Editing a nanobody against a bacterial AraC-type domain

The target, a bacterial AraC-type arabinose-binding/dimerisation domain-containing protein (possibly just one domain of it): MLVELGKYKNLSEKDISEILMKEGFKRVYVWEDYPGSYYPEHSHEFYSAHIVLEGEIKIKTSEGEFVFRKGDRFDVEKGEIHSAKIGPKGCRYIVGEK

The starting binder, a nanobody numbered sequentially along its chain: QVQLVETGGGLVQPGGSLKLSCAASGSLSDFLQVGWYRQAPGKQRELVATMNNVGVIYSEDSVKGRFTISRDNAKNTVYLQMNSLKPEDTAVYYCNAFRRRAPYGDYWGQGTQVTVSS

The site combines a target helix, bearing Glu13, Lys14, Ser17, Glu18 and Met21, with a neighbouring strand running from Arg27 to Trp31. The binder's CDR2 loop lies against the helix and hydrogen bonds to the strand's backbone, while CDR1 and CDR3 gather around target Arg27, Tyr29 and Trp31.

Every structure and every effect on binding here comes from computation, not experiment. Each variant is built on the best design so far, the incumbent, and compared with it.

1. Gln33 to Tyr, in CDR1, is flagged as probably far looser than the incumbent, our starting design. The glutamine hydrogen bonds to the backbone of target Lys26 and Val28, whereas the tyrosine variant has no reliable pose. A large ring may not fit so close to the strand.

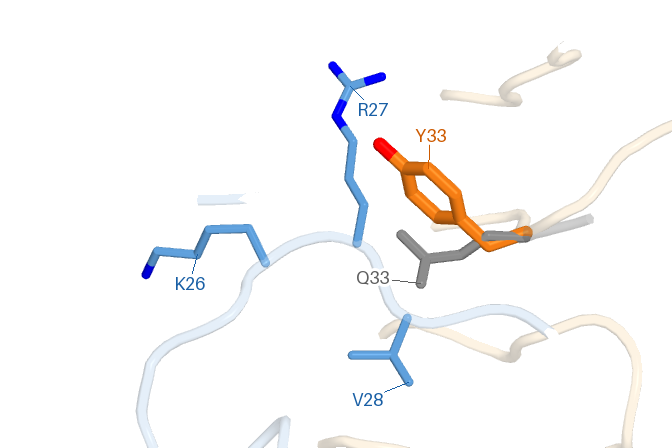
Binder Gln33 to Tyr beside Lys26, Arg27 and Val28, with the old side chain gray, the new one orange and the target's residues blue. In every panel, a dashed line is a polar contact in that particular model; a bond that most other predictions lack is treated as absent in the text.

2. With Phe98 to Leu and Arg101 to Leu, both in CDR3, predicted affinity is compromised. Leu98 keeps the packing on target Arg27 and Tyr29, but Leu101 gives up the arginine's contact with target Trp31. Binder Tyr104 moves onto that tryptophan, and binder Arg100 leaves target Tyr29. The loop seems to rearrange, though neither edit can be singled out.

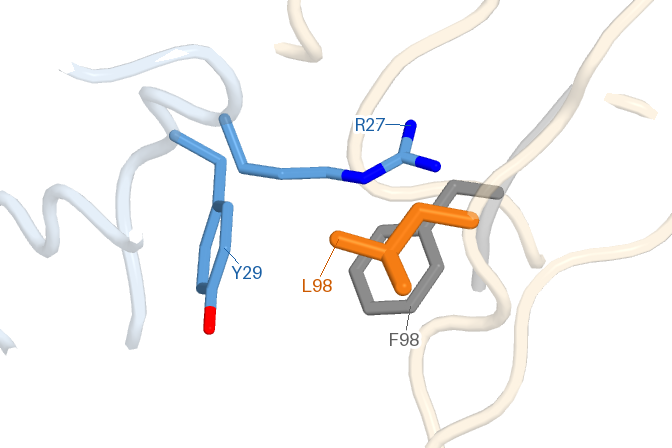
Binder Phe98 to Leu, with target Arg27 and Tyr29.

3. Arg101 to Lys with Asp106 to Gln is predicted to bind far less tightly than the incumbent, and no dependable pose emerges. Lysine lacks the flat guanidinium group that can lie against target Trp31, and neutral glutamine cannot replace the aspartate's salt bridge to target Arg27. Either change could matter.

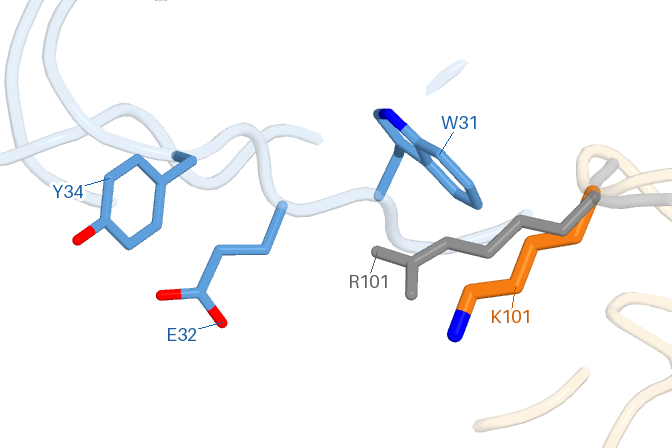
Binder Arg101 to Lys, near target Trp31, Glu32 and Tyr34.

4. Gln33 to Val with Val54 to Ile comes out as probably tighter than the incumbent. Val33 trades backbone hydrogen bonds for packing on target Arg27 and Tyr29, so those bonds appear dispensable when the replacement is compact. Ile54, in CDR2, meets target Glu13 and Val30 as valine did, with a little more nonpolar surface. The credit belongs to the pair, and both edits carry forward.

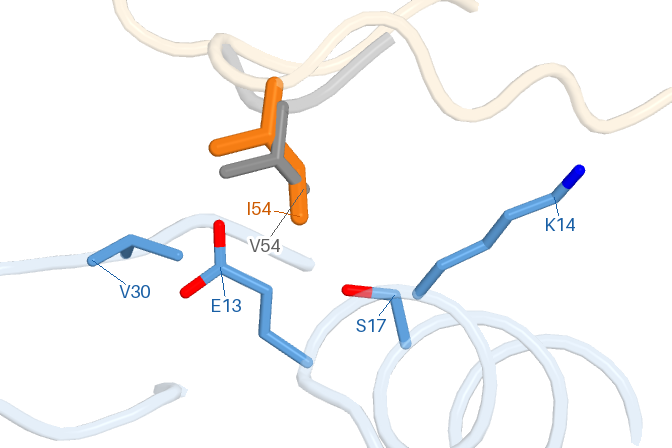
Binder Val54 to Ile, with target Glu13, Lys14, Ser17 and Val30.

5. Gly105 to His leaves predicted affinity essentially unaltered. Neither residue makes lasting contact with the target from this CDR3 position, so the added ring presumably has nothing to grip. The incumbent stays.

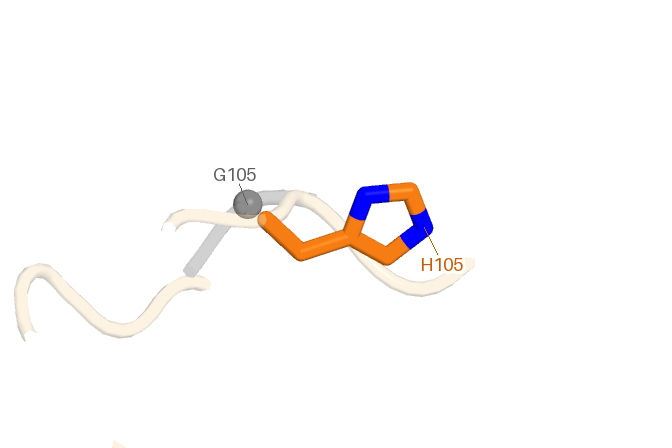
Binder Gly105 to His, with no target residue close enough to draw.

6. Asn53 to Tyr with Val56 to Ser is expected to bind less tightly than the incumbent. Tyr53 hydrogen bonds to target Glu13 and packs on Tyr29 and Val30, but forfeits the asparagine's bond to the Val30 backbone. Where valine covered target Lys14, Ser17 and Met21, Ser56 reaches only Met21. Binder Leu47 and Thr50 find target Lys26, while binder Ile54 slips from target Val30 to Lys14 and binder Arg100 leaves target Tyr29. The new contacts apparently cannot pay for the shift.

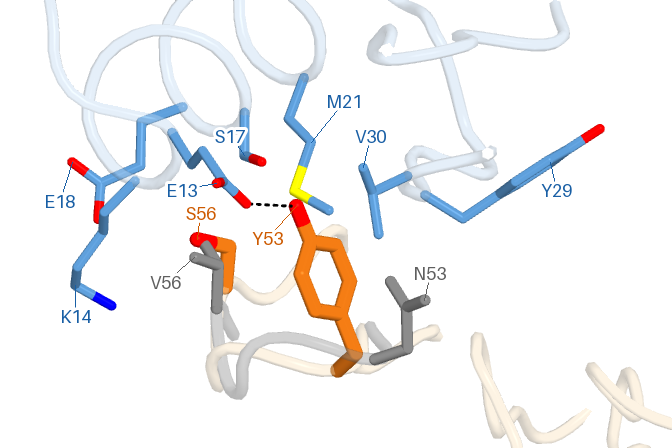
Binder Val56 to Ser and Asn53 to Tyr, with target residues including Glu13, Lys14, Ser17, Met21 and Val30.

7. Phe98 to Leu, this time alone, is probably indistinguishable from the incumbent. Leucine still packs on target Arg27 and Tyr29, suggesting that nonpolar bulk serves here without an aromatic ring. Binder Arg100 exchanges its hydrogen bond and packing with target Tyr29 for a salt bridge to target Glu97. Phe98 is retained.

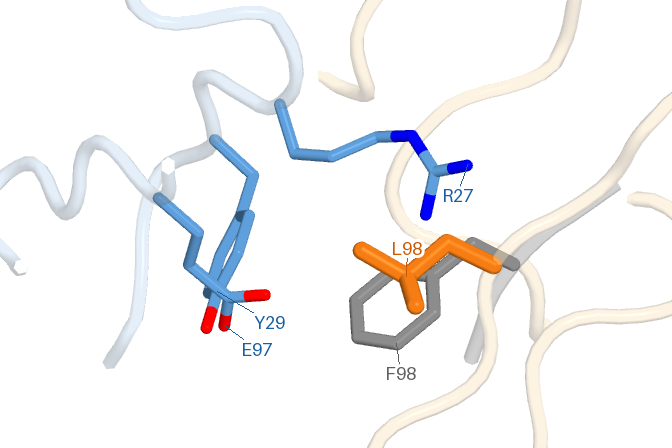
Binder Phe98 to Leu, with target Arg27, Tyr29 and Glu97.

8. Val56 to His with Phe98 to Leu leaves computed affinity about where it was. His56 keeps target Lys14 and Ser17 but swaps Met21 for packing and a hydrogen bond at Glu18, and nearby CDR2 residues add packing. Leu98 holds the phenylalanine's contacts, and binder Arg100 again parts from target Tyr29. The helix seems to accept a polar ring, but neither edit is kept.

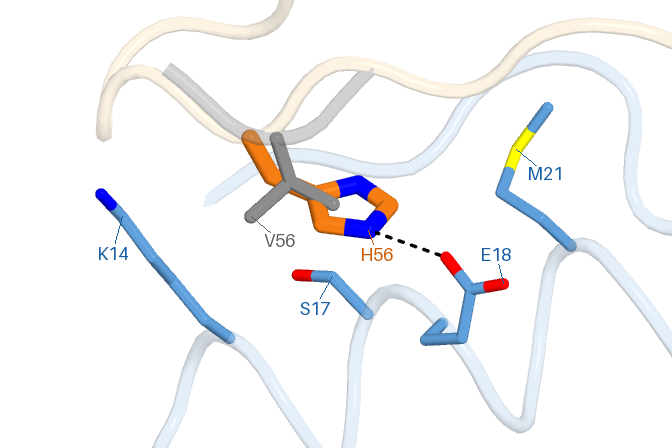
Binder Val56 to His, against target Lys14, Ser17, Glu18 and Met21.

9. Leu32 to Ile with Ile57 to Tyr is predicted to bind far less tightly than the incumbent. In CDR1, Ile32 packs on target Tyr29 and Trp31 as leucine did, and in CDR2, position 57 only grazes target Met21 before and after. The contacts do not explain the drop, though a change in loop shape might.

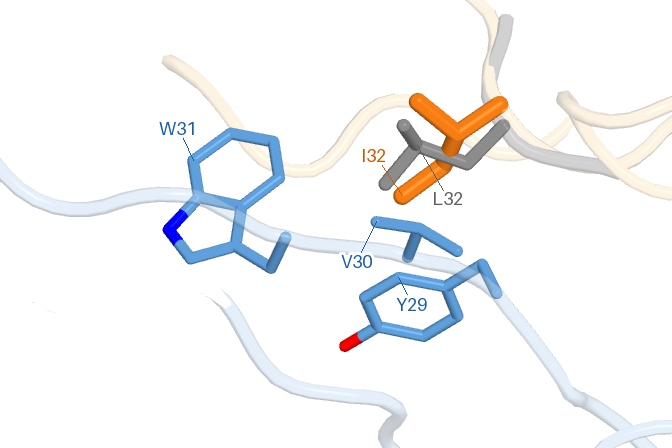
Binder Leu32 to Ile, with target Tyr29, Val30 and Trp31.

10. Phe98 to Leu with Arg100 to Tyr is flagged as probably looser than the incumbent. Leu98 keeps its usual partners. Tyr100 stays on target Trp31 and hydrogen bonds to the backbone of target Glu32, but lacks the arginine's contacts with Tyr29. Since Leu98 alone is neutral, suspicion falls on the tyrosine, which has neither arginine's flexibility nor its charge.

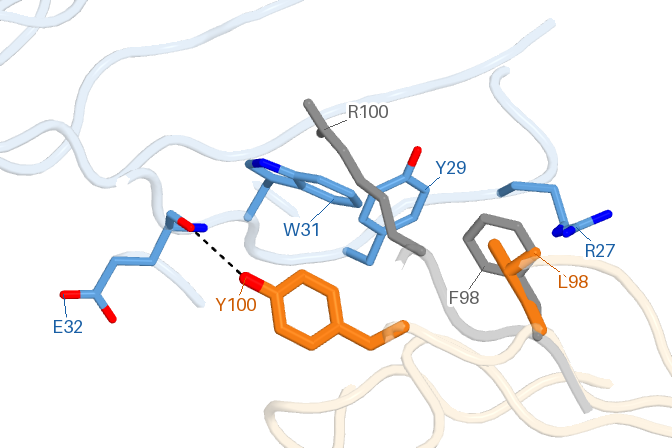
Binder Arg100 to Tyr and Phe98 to Leu near target Arg27, Tyr29, Trp31 and Glu32, with the old binder laid onto the new pose.

11. With Tyr58 to Arg, in CDR2, predicted affinity is much the same. Arginine still packs on target Met21 and adds a hydrogen bond to the backbone of target Phe25, while binder Asn52 loses its bond to target Ser17. The two may cancel, and the incumbent stands.

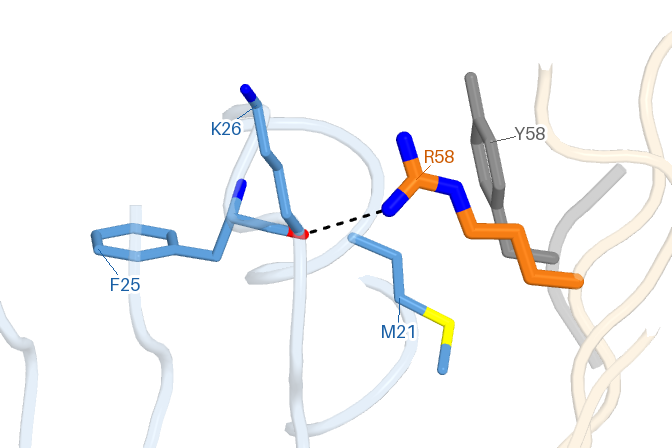
Binder Tyr58 to Arg, with target Met21, Phe25 and Lys26.

12. Ile57 to Arg with Phe98 to Leu is modelled as binding less tightly than the incumbent. Arg57, like isoleucine, hardly reaches target Met21. Leu98 now touches target Tyr29 but not Arg27, and binder Arg100 comes off Tyr29. Given the neutral result for Leu98 alone, Arg57 is the likelier cause, perhaps indirectly, since branched isoleucine may help hold CDR2 in shape.

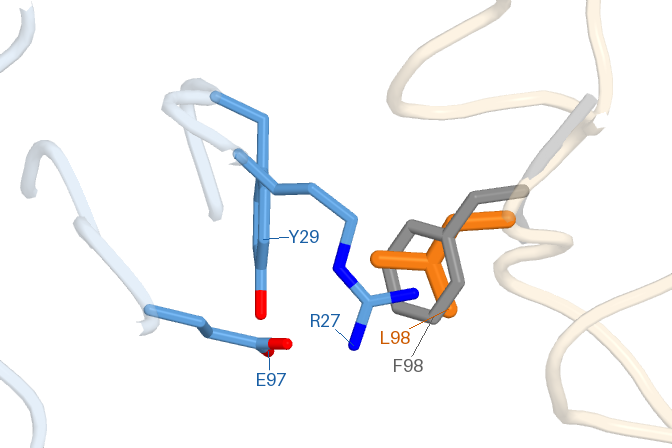
Binder Phe98 to Leu, beside target Arg27, Tyr29 and Glu97.

13. Tyr58 to Asp with Ala102 to Gly is probably tighter than the incumbent. Asp58 packs on target Met21 as tyrosine did, and position 102, in CDR3, has no steady target contact either way. Nothing in these contacts accounts for the gain. Glycine may ease a turn in the loop, but the edits are not tested apart. Both carry forward.

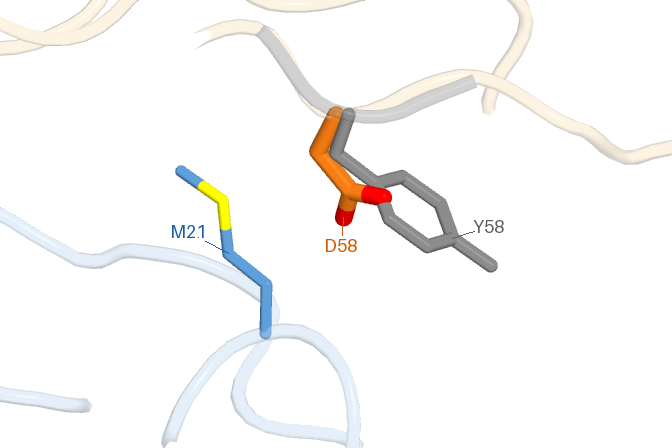
Binder Tyr58 to Asp, next to target Met21.

14. With Asn53 to Ser and Val56 to Tyr, predicted affinity is severely compromised, and the binder cannot be placed with confidence. In the incumbent, Asn53 packs on target Val30 and bonds to its backbone, while Val56 fits against target Lys14, Ser17 and Met21. Serine may be too short for the first job, or tyrosine too large for the second.

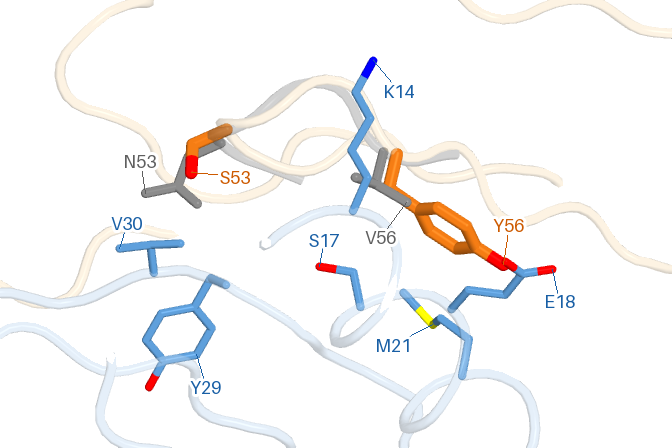
Binder Val56 to Tyr and Asn53 to Ser, with target residues including Lys14, Ser17, Met21, Tyr29 and Val30.

15. Leu32 to Tyr with Arg100 to Tyr is expected to bind less tightly than the incumbent. Tyr32 adds target Val30 to the leucine's partners, Tyr29 and Trp31, and binder Arg101 gains a salt bridge to target Glu97. Tyr100 again keeps target Trp31 but not Tyr29. The result echoes variant 10, although Tyr32 may share the blame.

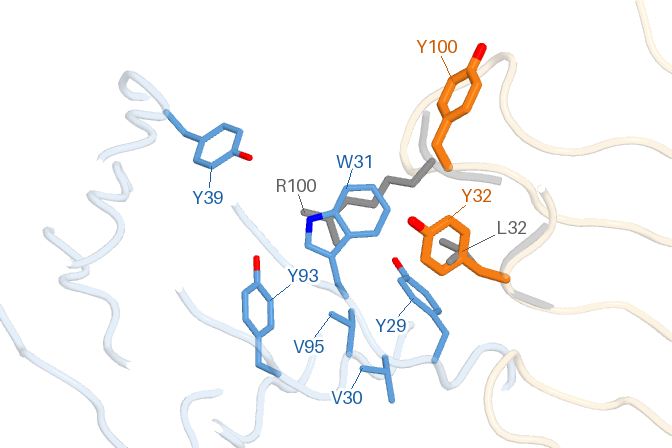
Binder Leu32 to Tyr and Arg100 to Tyr, with target Tyr29, Val30, Trp31, Tyr39, Tyr93 and Val95.

16. Tyr104 to Arg, in CDR3, is flagged as probably tighter than the incumbent. The tyrosine's hydrogen bond to target Glu97 becomes a salt bridge, and the arginine also packs on target Phe46. Binder Arg101 gains a hydrogen bond to target Tyr39, while binder Arg100 loses its bond to target Tyr29. Arg104 sits near the like charge of target Arg27, but the gains seem to outweigh that repulsion. The edit carries forward.

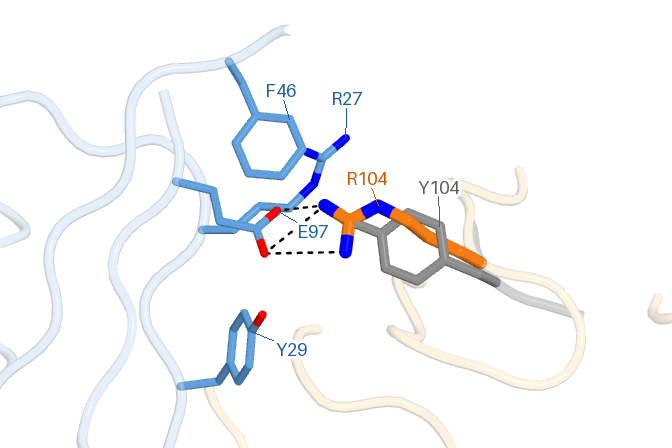
Binder Tyr104 to Arg, among target Arg27, Tyr29, Phe46 and Glu97.

17. Asp58 to Glu with Asp106 to Glu lowers predicted affinity. Each side chain grows by one carbon and keeps its partner, with Glu58 on target Met21 and Glu106 salt bridged to target Arg27. However, binder Arg101 loses target Trp31 and Tyr39. The extra length may displace CDR3, at a cost not repaid by binder Arg104 moving clear of target Arg27.

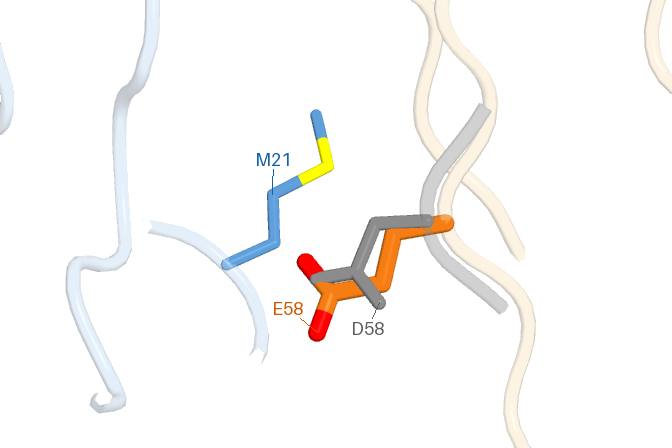
Binder Asp58 to Glu, next to target Met21.

18. Asn52 to Val with Phe98 to Leu is predicted to bind far less tightly than the incumbent, with no trustworthy pose. Asn52 links helix and strand by hydrogen bonding to target Ser17 and the Val28 backbone, which a valine side chain cannot do. That is the likelier cause, as Leu98 alone preserved the packing on target Arg27 and Tyr29 in an earlier incumbent.

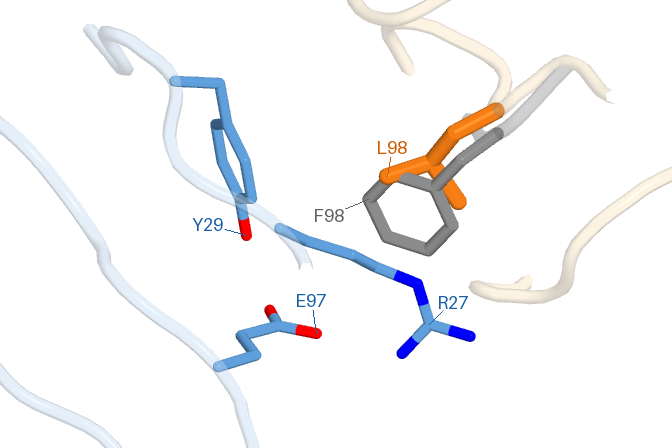
Binder Phe98 to Leu near target Arg27, Tyr29 and Glu97, with the variant laid onto the earlier design's pose.

19. Ile54 to Tyr with Arg100 to Val is probably far looser than the incumbent. Tyr54 still packs on target Glu13 and Val30, and Val100 on target Tyr29 and Trp31. Binder Arg101 loses its hydrogen bond to target Tyr39, which seems too little to explain so large a fall. Crowding at 54 or the missing charge at 100 may contribute.

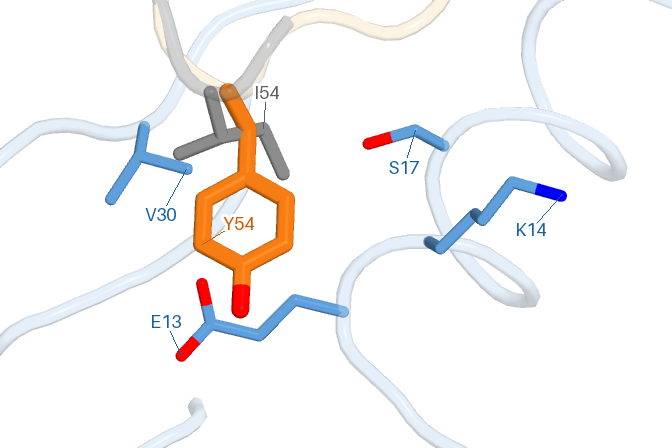
Binder Ile54 to Tyr, with target Glu13, Lys14, Ser17 and Val30.

The best design overall is variant 16: QVQLVETGGGLVQPGGSLKLSCAASGSLSDFLVVGWYRQAPGKQRELVATMNNIGVIDSEDSVKGRFTISRDNAKNTVYLQMNSLKPEDTAVYYCNAFRRRGPRGDYWGQGTQVTVSS

It carries Gln33 to Val, Val54 to Ile, Tyr58 to Asp, Ala102 to Gly and Tyr104 to Arg. It is predicted to bind far more tightly than the start, through a confidently modelled interface.

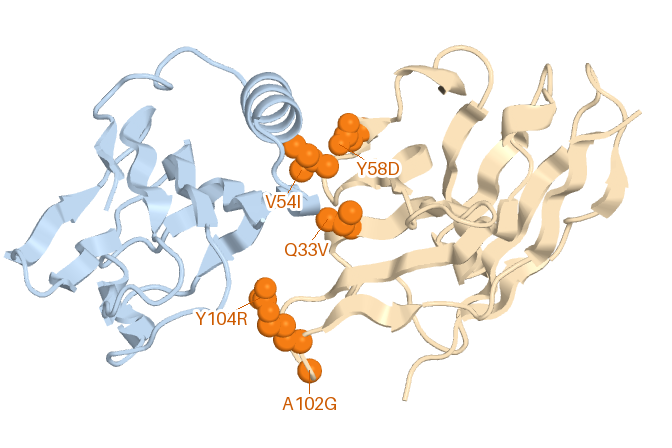
The final complex, target pale blue and binder pale orange, with the side chains that differ from the start as orange spheres.

So what does this target want? Where its helix meets its strand, the predictions favor binder Asn52 and Asn53, whose amides reach target Ser17 and the backbone of Val28 and Val30. Beside them, they favor modest nonpolar side chains: binder Ile54 on target Glu13 and Val30, and binder Val56 along the helix, where histidine is also tolerated. Binder position 58, on target Met21, is permissive, with aspartate in the best design.

Over target Tyr29 and Trp31, the predictions favor binder Leu32, a compact Val33, Phe or Leu at 98, and arginines at 100 and 101. They also favor complementary charges, with binder Arg104 facing target Glu97 and binder Asp106 facing target Arg27.

The clearest thing to avoid is tyrosine at binder position 33. Every variant that replaces binder Leu32, Asn52, Asn53, Ile57, Arg100, Arg101 or Asp106, or puts tyrosine at 54 or 56, is also predicted to bind more weakly. Those edits all come in pairs, so they are best read as cautions rather than verdicts on single residues.